How does a small protein grip a surface made largely of beta strands? Such a site mixes greasy side chains with charged groups and backbone atoms that need hydrogen bonds, and a binder has to accommodate them all as it displaces water. The target here is a bacterial DUF3782 domain-containing protein, and its partner is a 71-residue minibinder. All structures and outcomes below are a model's predictions, plausible but untested by experiment.

Target sequence: MEVVSSSVRVSKEGKHLEIDVLAYTNGELNTAYIVEVKSHAREESITQLKSILQRFRSFFSEHKDKKLYGILASVDLSNELREKILQEGFYVARIHDQVFELDIPDNFQPRPY

Starting binder: SSPLLLILLIMLAILLKFKEKLKDENPELREKIEKAIEKIVEEIKDLVGDDGEELVYGPIYDSVIFDFDEN

Folding the sequences together gives this model.
Amino acid sequence: MEVVSSSVRVSKEGKHLEIDVLAYTNGELNTAYIVEVKSHAREESITQLKSILQRFRSFFSEHKDKKLYGILASVDLSNELREKILQEGFYVARIHDQVFELDIPDNFQPRPY
Amino acid sequence: SSPLLLILLIMLAILLKFKEKLKDENPELREKIEKAIEKIVEEIKDLVGDDGEELVYGPIYDSVIFDFDEN
């Protein structure tokens, strides 16, 4: 079963986690995708997504056994920043040349958390 | 379930979030986002039939222990 949730906000013991889009499957893949959507991504956006992925299991114990992947979505992504996002092992989703695309080059190596 | 369905649902959710965050900055881009949403909804419907539209709106309220914001 696949689930996709938007604008996920959770508070636990005075700590807060916000996720723009959370998607997961409980089947054989047993995988979750944590998505941050930016009008204009920056290098700080990479750090933010890493932090969310690292904290995720402490807020979502029901997903503790899942593989976790990050997706960074942005408009007007520079080639330099795009390469840095991919090097971190995050999927890139972007609006580029007025087309929305999931940008997966042949050499991409997604990083599980 | 189909890996293609999950991908389409994620792309749709991203587009909806873009529409929310890109309000009046670029009306031409906003219109293109809305057309992309319509196309993805049609692709989902082609994949799973009329029930696909309900999948788009169902998971937003997924947990009793979480505070989910709509939009």
């Amino acid at each position: 079963m696949e689930v996709v949730s938007s604008s996920v906000r959770v508070s636990k013991e005075g700590k807060h986690l916000e996720i723009d889009v959370l998607a997961y499957t409980n089947g054989e893949l047993n995988t979750a995708y944590i998505v941050e959507v930016k009008s204009h991504a920056r290098e700080e956006s990479i750090t933010q997504l890493k932090s969310i992925l690292q904290r995720f299991r402490s807020f979502f114990s029901e997903h503790k056994d899942k593989k976790l992947y990050g997706i960074l979505a942005s408009v007007d992504l520079s080639n330099e920043l795009r390469e840095k996002i991919l090097q971190e092992g995050f999927y890139v989703a972007r609006i580029h040349d007025q087309v929305f695309e999931l940008d997966i080059p042949d050499n991409f190596q997604p990083r599980p958390y | 379930s189909s890996p293609l369905l999950l991908i389409l649902l994620i792309m749709l959710a991203i587009l909806l979030k873009f529409k929310e965050k890109l309000k009046d900055e670029n009306p031409e881009l906003r219109e293109k986002i809305e057309k992309a949403i319509e196309k993805i909804v049609e692709e989902i419907k082609d994949l799973v039939g009329d029930d696909g539209e309900e999948l788009v709106y169902g998971p937003i309220y997924d947990s009793v222990i979480f505070d989910f914001d709509e939009n």

Each mutant is compared with the parent sequence, meaning the best design so far. Replacements are always in the binder.

Q: Phe18, on the binder's first helix, rests against target Val37, Ala73, Ser74, Val75 and Ile95. What does F18H do?

A: Predicted affinity decreases sharply. Histidine only grazes target Ile95, and binder Leu29 loses its contact with that residue. The smaller, more polar ring probably cannot cover this mostly hydrophobic patch.

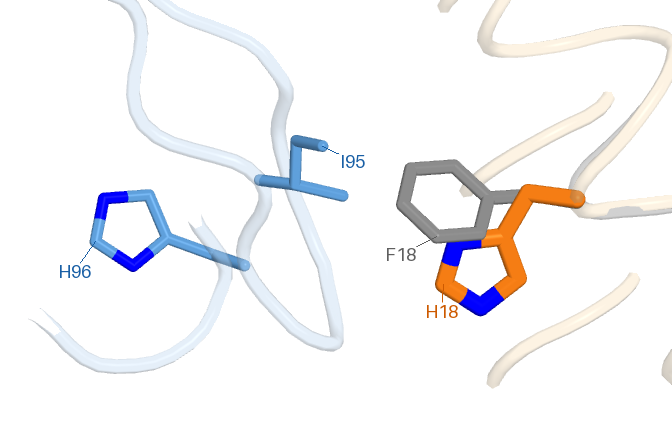
F18H near target Ile95 and His96, with the old side chain gray, the new one orange and target residues blue. Throughout, dashed lines are the polar contacts of just the one model drawn; the discussion ignores those that don't recur across predictions.

Q: Ser1 hydrogen-bonds to target Glu2. What happens with S1G?

A: Predicted affinity is essentially unchanged. Glycine gives up the bond, which suggests that this link at the tip of the chain is worth little. The parent sequence stays.

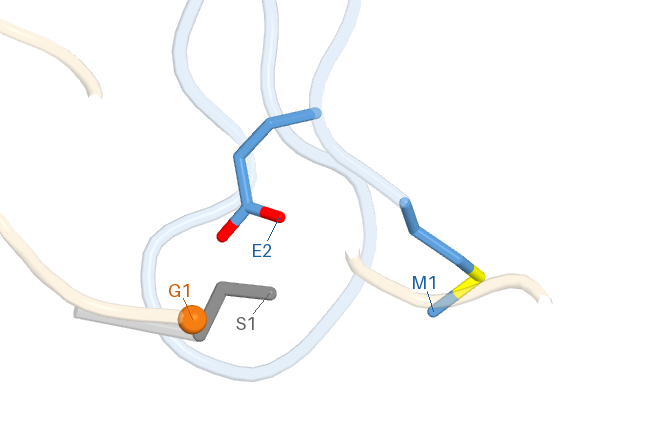
S1G beside target Met1 and Glu2.

Q: Ser2 brushes target Glu2, while Ala36 and Gly58 have no stable partners on the target. How does S2A+A36L+G58Q fare?

A: Predicted affinity increases, and this mutant becomes the parent sequence. Leu36 reaches from the second helix to target Ile95 and Phe100, Ala2 meets target Tyr33, and Gln58 makes no lasting contact. Binder Tyr61 also gains a backbone bond to target Val4, though a few contacts elsewhere lapse. Added hydrophobic burial is a plausible cause, but no single replacement can take the credit.

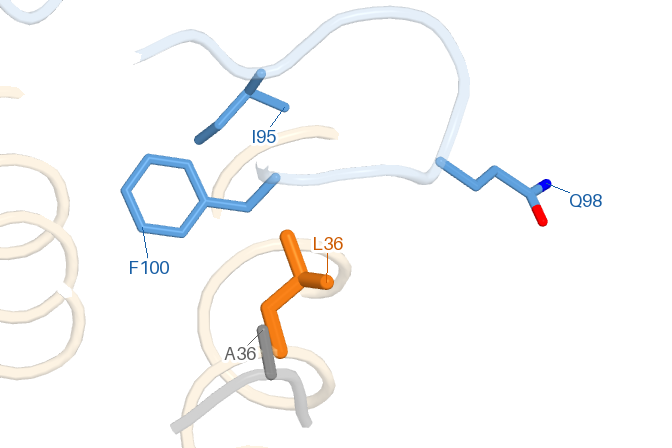
A36L with target Ile95, Gln98 and Phe100.

Q: Ile14, on the first helix, sits among target Val35, Val37, Ala73 and Phe100. What follows from I14Q?

A: A large decrease in predicted affinity. The model can no longer place the binder reliably. Burying an amide among side chains that offer it no hydrogen bonds is the likely cost.

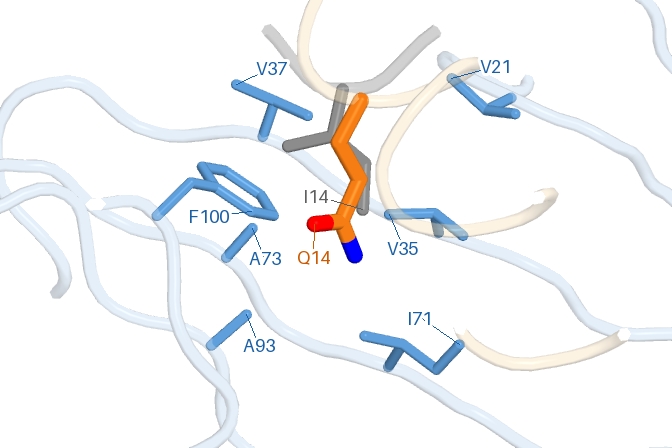
I14Q among target Val35, Val37, Ala73 and Phe100.

Q: Ser63, in the binder's strand, shares a backbone hydrogen bond with target Ser6. What about S63R?

A: Predicted affinity holds about level, and the parent sequence is kept. Arginine skims target Val3 and Ser5, while binder Ile60 and Tyr61 lose contacts. This particular strand arrangement seems to contribute little.

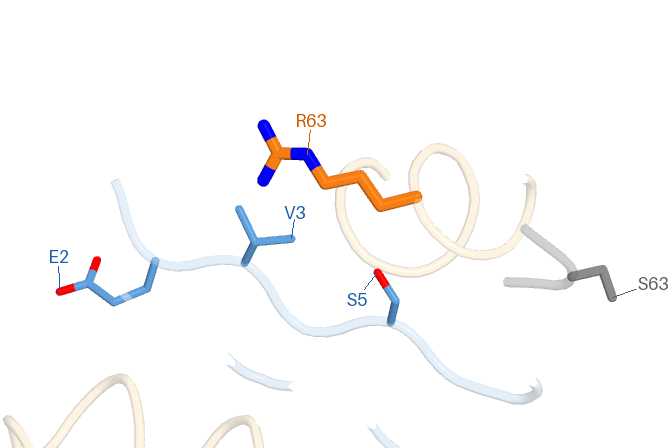
S63R near target Glu2, Val3 and Ser5.

Q: Ile14 occupies its hydrophobic patch, Lys17 bonds to target Ser7 and lies against Asp20 and Val37, and Phe66 touches target Val8, Val10 and Phe60 while pairing with the nearby backbone. What does I14W+K17P+F66W do?

A: Predicted affinity decreases steeply, and no dependable binding geometry emerges. Tryptophan may be too bulky at position 14, and proline may disrupt the helix, though the three effects cannot be separated.

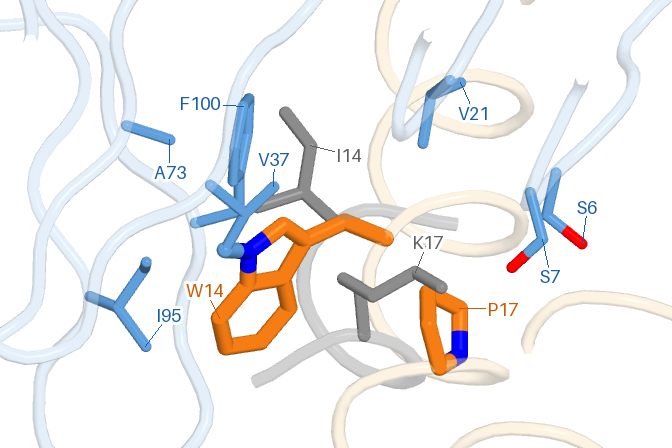
I14W and K17P with target Ser7, Val37, Ala73 and Phe100.

Q: Leu9 touches target Val4, Val64 contacts target Ser5 and the backbone of Ser7 and Arg9, and Asp69 engages target Lys12, Glu13 and Gly14. Where does L9V+V64T+D69P land?

A: About even in predicted affinity, so it is not carried forward. Val9 still reaches target Val4, Thr64 makes a backbone hydrogen bond to target Ser5, and Pro69 disengages. A new bond from binder Tyr61 to target Ser6 may help offset the losses.

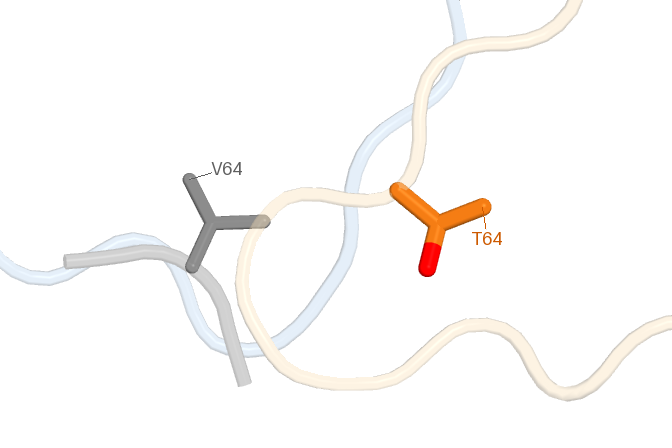
V64T, with no target residue close enough to draw.

Q: Ile14 faces the target's hydrophobic patch, Leu29 leans on target Val75, and Asp62 lightly touches target Ser6 and Ser7. What comes of I14M+L29E+D62S?

A: Predicted affinity decreases greatly. Methionine stays in the patch but trades target Val37 for Ala93, Glu29 lets go of the target, and Ser62 remains marginal. Binder Tyr61 also loses its backbone bonds. A poorer fit at 14 and a charge at the formerly greasy position 29 could both contribute.

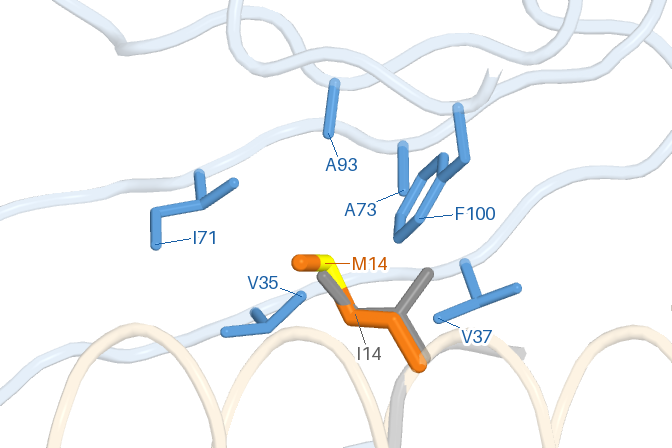
I14M among target Val35, Val37, Ala93 and Phe100.

Q: Pro59, in the third helix, only just reaches target Val4. What is the effect of P59M?

A: Predicted affinity increases, making this the new parent sequence. Methionine settles against target Val4 and the binder shifts. Its Asp62 now pairs with the backbone of target Ser6, and its Ser63 bonds to target Ser5. The strand lies in a different register, with binder Phe66 beside target Glu2. Both a longer nonpolar side chain and release from proline's backbone constraint may help.

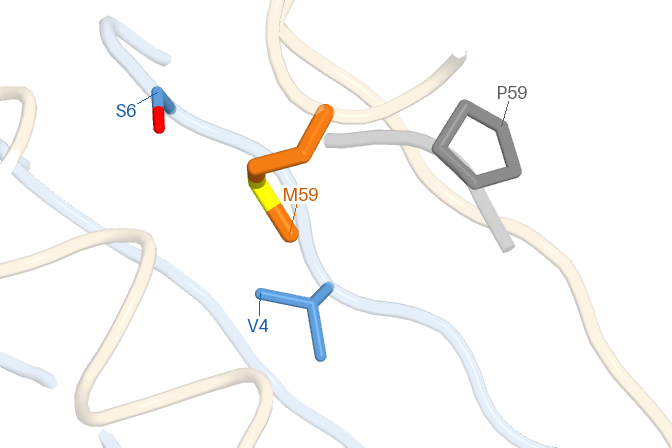
P59M beside target Val4 and Ser6.

Q: Phe18 covers the patch around target Val37 and Val75, while Asp62 and Ser63 bond to target Ser6 and Ser5. How does F18R+D62S+S63K compare?

A: Predicted affinity decreases drastically, and the model finds no convincing complex. Placing a charge on the hydrophobic patch is the natural suspect, in line with F18H, although the other replacements may add to the damage.

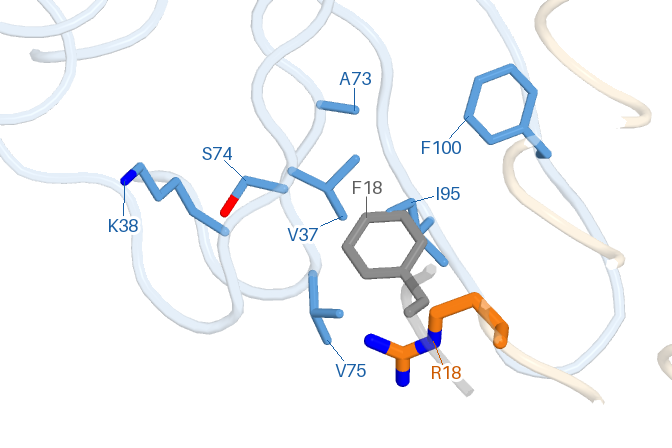
F18R with target Val37, Ala73, Val75 and Ile95.

Q: Leu9 now just grazes target Val4, Lys17 contacts target Ser7, Asp20 and Val37, and Phe66 lies against target Glu2, backbone bonded to backbone. What does L9F+K17R+F66H bring?

A: A decrease in predicted affinity. Arg17 keeps lysine's contacts and adds a salt bridge to target Asp20, while Phe9 stays peripheral. However, the binder moves, His66 leaves target Glu2, and binder Asp62 and Ser63 lose their bonds. Those losses apparently outweigh the new ion pair.

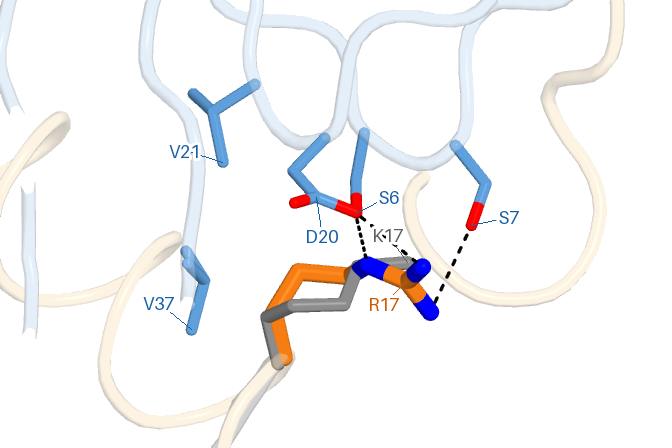
K17R near target Ser7, Asp20 and Val37.

Q: Leu15 touches target Phe100, Met59 target Val4, and Ile65 target Met1 and Val3. What happens with L15V+M59H+I65K?

A: Predicted affinity decreases sharply. Val15 retains its partner and His59 bonds to the backbone of target Glu2, but Lys65 finds nothing to hold. The binder shifts, and its Leu29 and Ile33 lose their packing. Making two nonpolar contact residues polar probably loosens the fit.

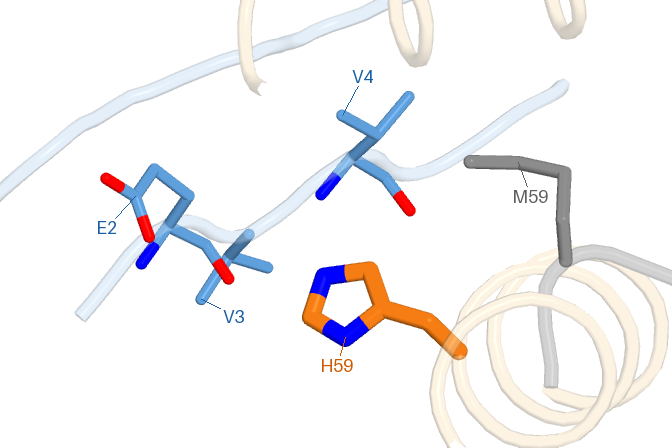
M59H with target Glu2, Val3 and Val4.

Q: Leu6 lies against target Glu2, Leu9 brushes target Val4, and Ser63 bonds to target Ser5. What about L6E+L9K+S63G?

A: The decrease in predicted affinity is large. Glu6 puts a negative charge beside target Glu2, Lys9 hardly reaches that residue, and Gly63 loses contact. Backbone bonds from binder Asp62 and Val64 vanish as the binder moves. Charge repulsion and a floppier strand are both reasonable explanations.

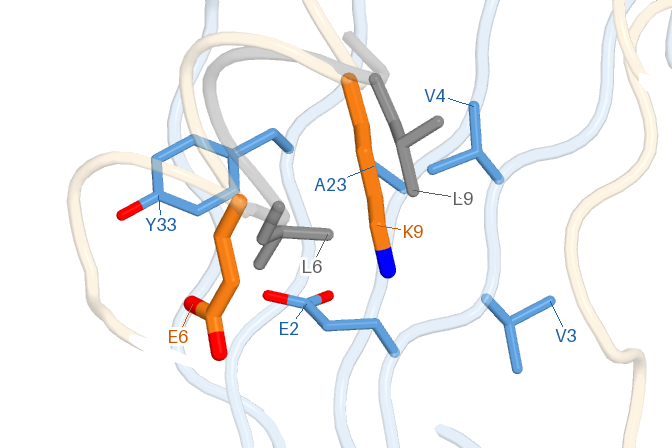
L6E and L9K near target Glu2, Val4 and Tyr33.

Q: Phe18 spans the target surface from Val37 to Ile95, Ser63 bonds to target Ser5, and Ile65 rests on target Met1 and Val3. How does F18L+S63I+I65E do?

A: Predicted affinity decreases. Leu18 keeps only target Val37 and Val75, Ile63 finds target Val4, and Glu65 disengages as the binder shifts. Leucine may preserve part of phenylalanine's hydrophobic role, which would fit a milder loss than in the mutants with histidine or arginine there.

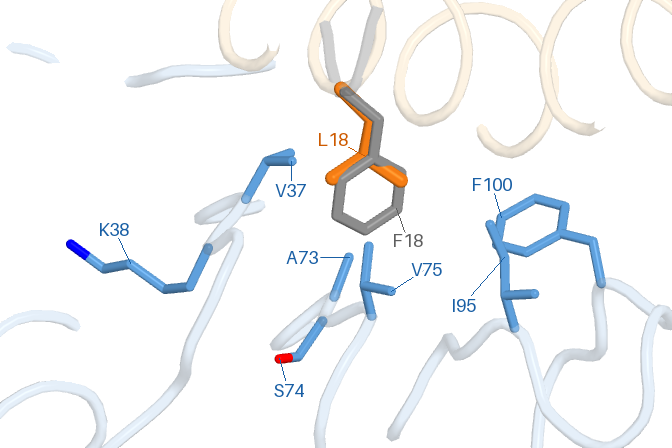
F18L with target Val37, Ala73, Val75 and Ile95.

Q: Met11 contacts target Phe100, Phe66 pairs with target Glu2, and Glu70 has no regular target partner. What results from M11E+F66D+E70N?

A: This mutant's predicted affinity decreases. Glu11 still touches target Phe100 and adds target Glu101 and a bond to the Leu102 backbone. Asp66 and Asn70 make only glancing contacts, and binder Asp62 and Ser63 lose their bonds. Disturbed strand pairing may be the cost.

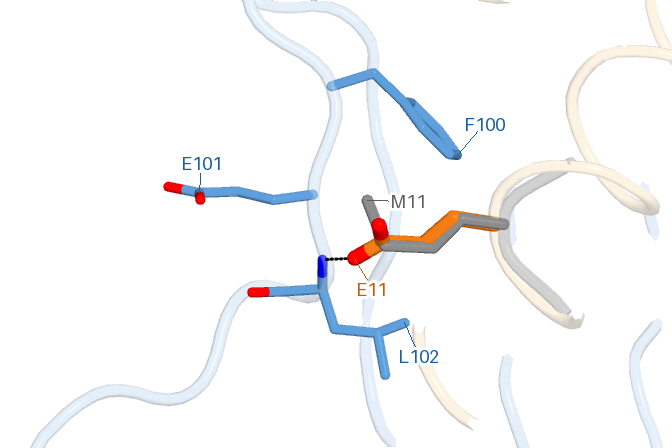
M11E beside target Phe100, Glu101 and Leu102.

Q: Ile10 sits on target Ala23 and Tyr33, Lys21 bonds to target Asp20 and the Val37 backbone, and Ser63 bonds to target Ser5. What does I10T+K21M+S63H do?

A: Predicted affinity decreases steeply. The smaller Thr10 scarcely reaches the sheet, and Met21 lies along target Val37, Lys38 and Ser39 without lysine's salt bridge or hydrogen bond. His63 bonds to target Ser6, but its neighbours lose backbone pairing. The new contacts seem a poor exchange for the old.

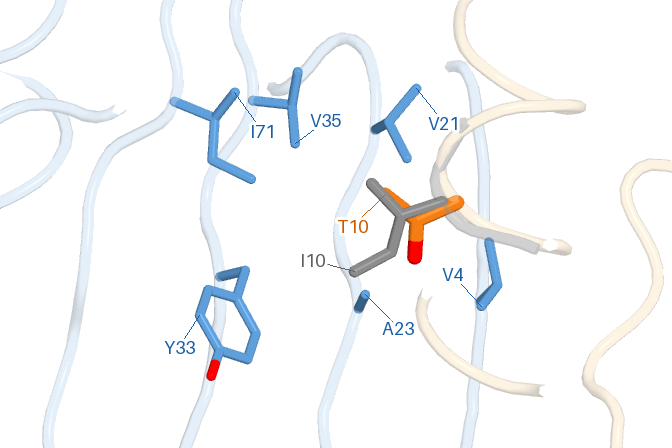
I10T with target Val21, Ala23, Tyr33 and Val35.

Q: Ile10 touches target Ala23 and Tyr33, Val64 pairs with the backbone of target Val4, and Asp67 touches target Met1 near the similarly charged Glu2. How does I10R+V64Q+D67Q turn out?

A: Predicted affinity decreases greatly, leaving the binder's placement uncertain. Any relief of repulsion at position 67 appears overwhelmed, perhaps because arginine is too long and too polar for position 10.

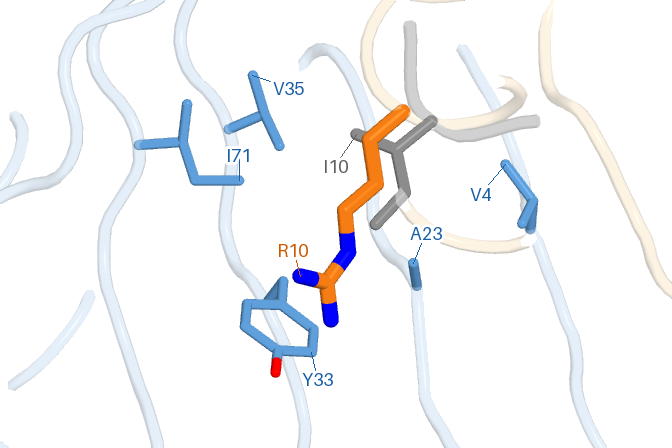
I10R overlaid on the parent's pose, near target Ala23, Tyr33 and Val35.

Q: Lys21 forms a salt bridge with target Asp20, Leu36 contacts target Ile95, Val99 and Phe100, and Val64 pairs with target Val4. What follows from K21R+L36I+V64A?

A: There is a decrease in predicted affinity. Arg21 preserves lysine's bonds, but Ile36 retains only target Phe100, and Ala64 loses its pairing as the binder shifts. Isoleucine's different branching and alanine's weaker preference for strands may both matter.

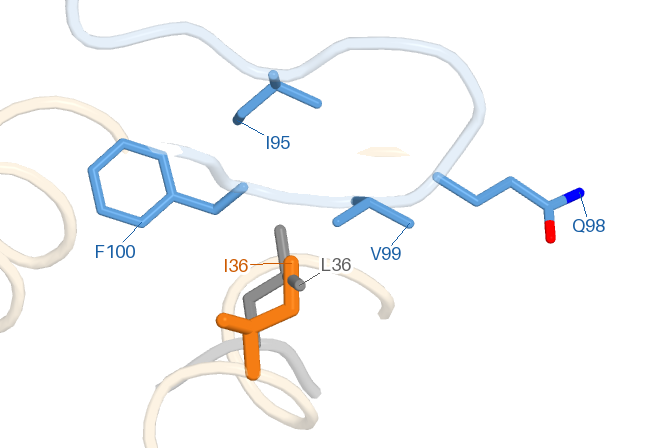
L36I with target Ile95, Val99 and Phe100.

The best design overall is the starting binder with S2A+A36L+G58Q+P59M. Its predicted affinity is higher than at the start, and the model places it with confidence.

Final binder: SAPLLLILLIMLAILLKFKEKLKDENPELREKIEKLIEKIVEEIKDLVGDDGEELVYQMIYDSVIFDFDEN

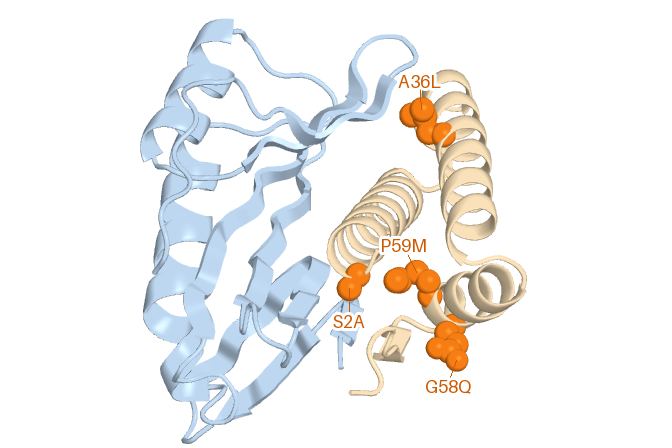
The final complex, with the target pale blue, the binder pale orange and the side chains that differ from the start as orange spheres.

What does this target want? The predictions favor a hydrophobic helix face, with binder Ile10 on target Ala23 and Tyr33, Ile14 among target Val35, Val37, Ala73 and Phe100, and Phe18 across target Val37, Val75 and Ile95. The evidence is firmest at 14 and 18, where single polar replacements are very costly. Alongside, the favored design keeps positive side chains at 17 and 21 near target Asp20, and nonpolar Leu29, Ile33 and Leu36 over target Val75, Ile95 and Phe100.

The predictions also favor methionine at binder position 59, against target Val4, followed by a strand that pairs with the target's backbone and carries nonpolar residues at 64 to 66. They argue against polar or charged groups at 10, 14, 18, 29 and 65, proline within the first helix, and an acid at 6 facing target Glu2, although many of these warnings come from mutants with several replacements at once.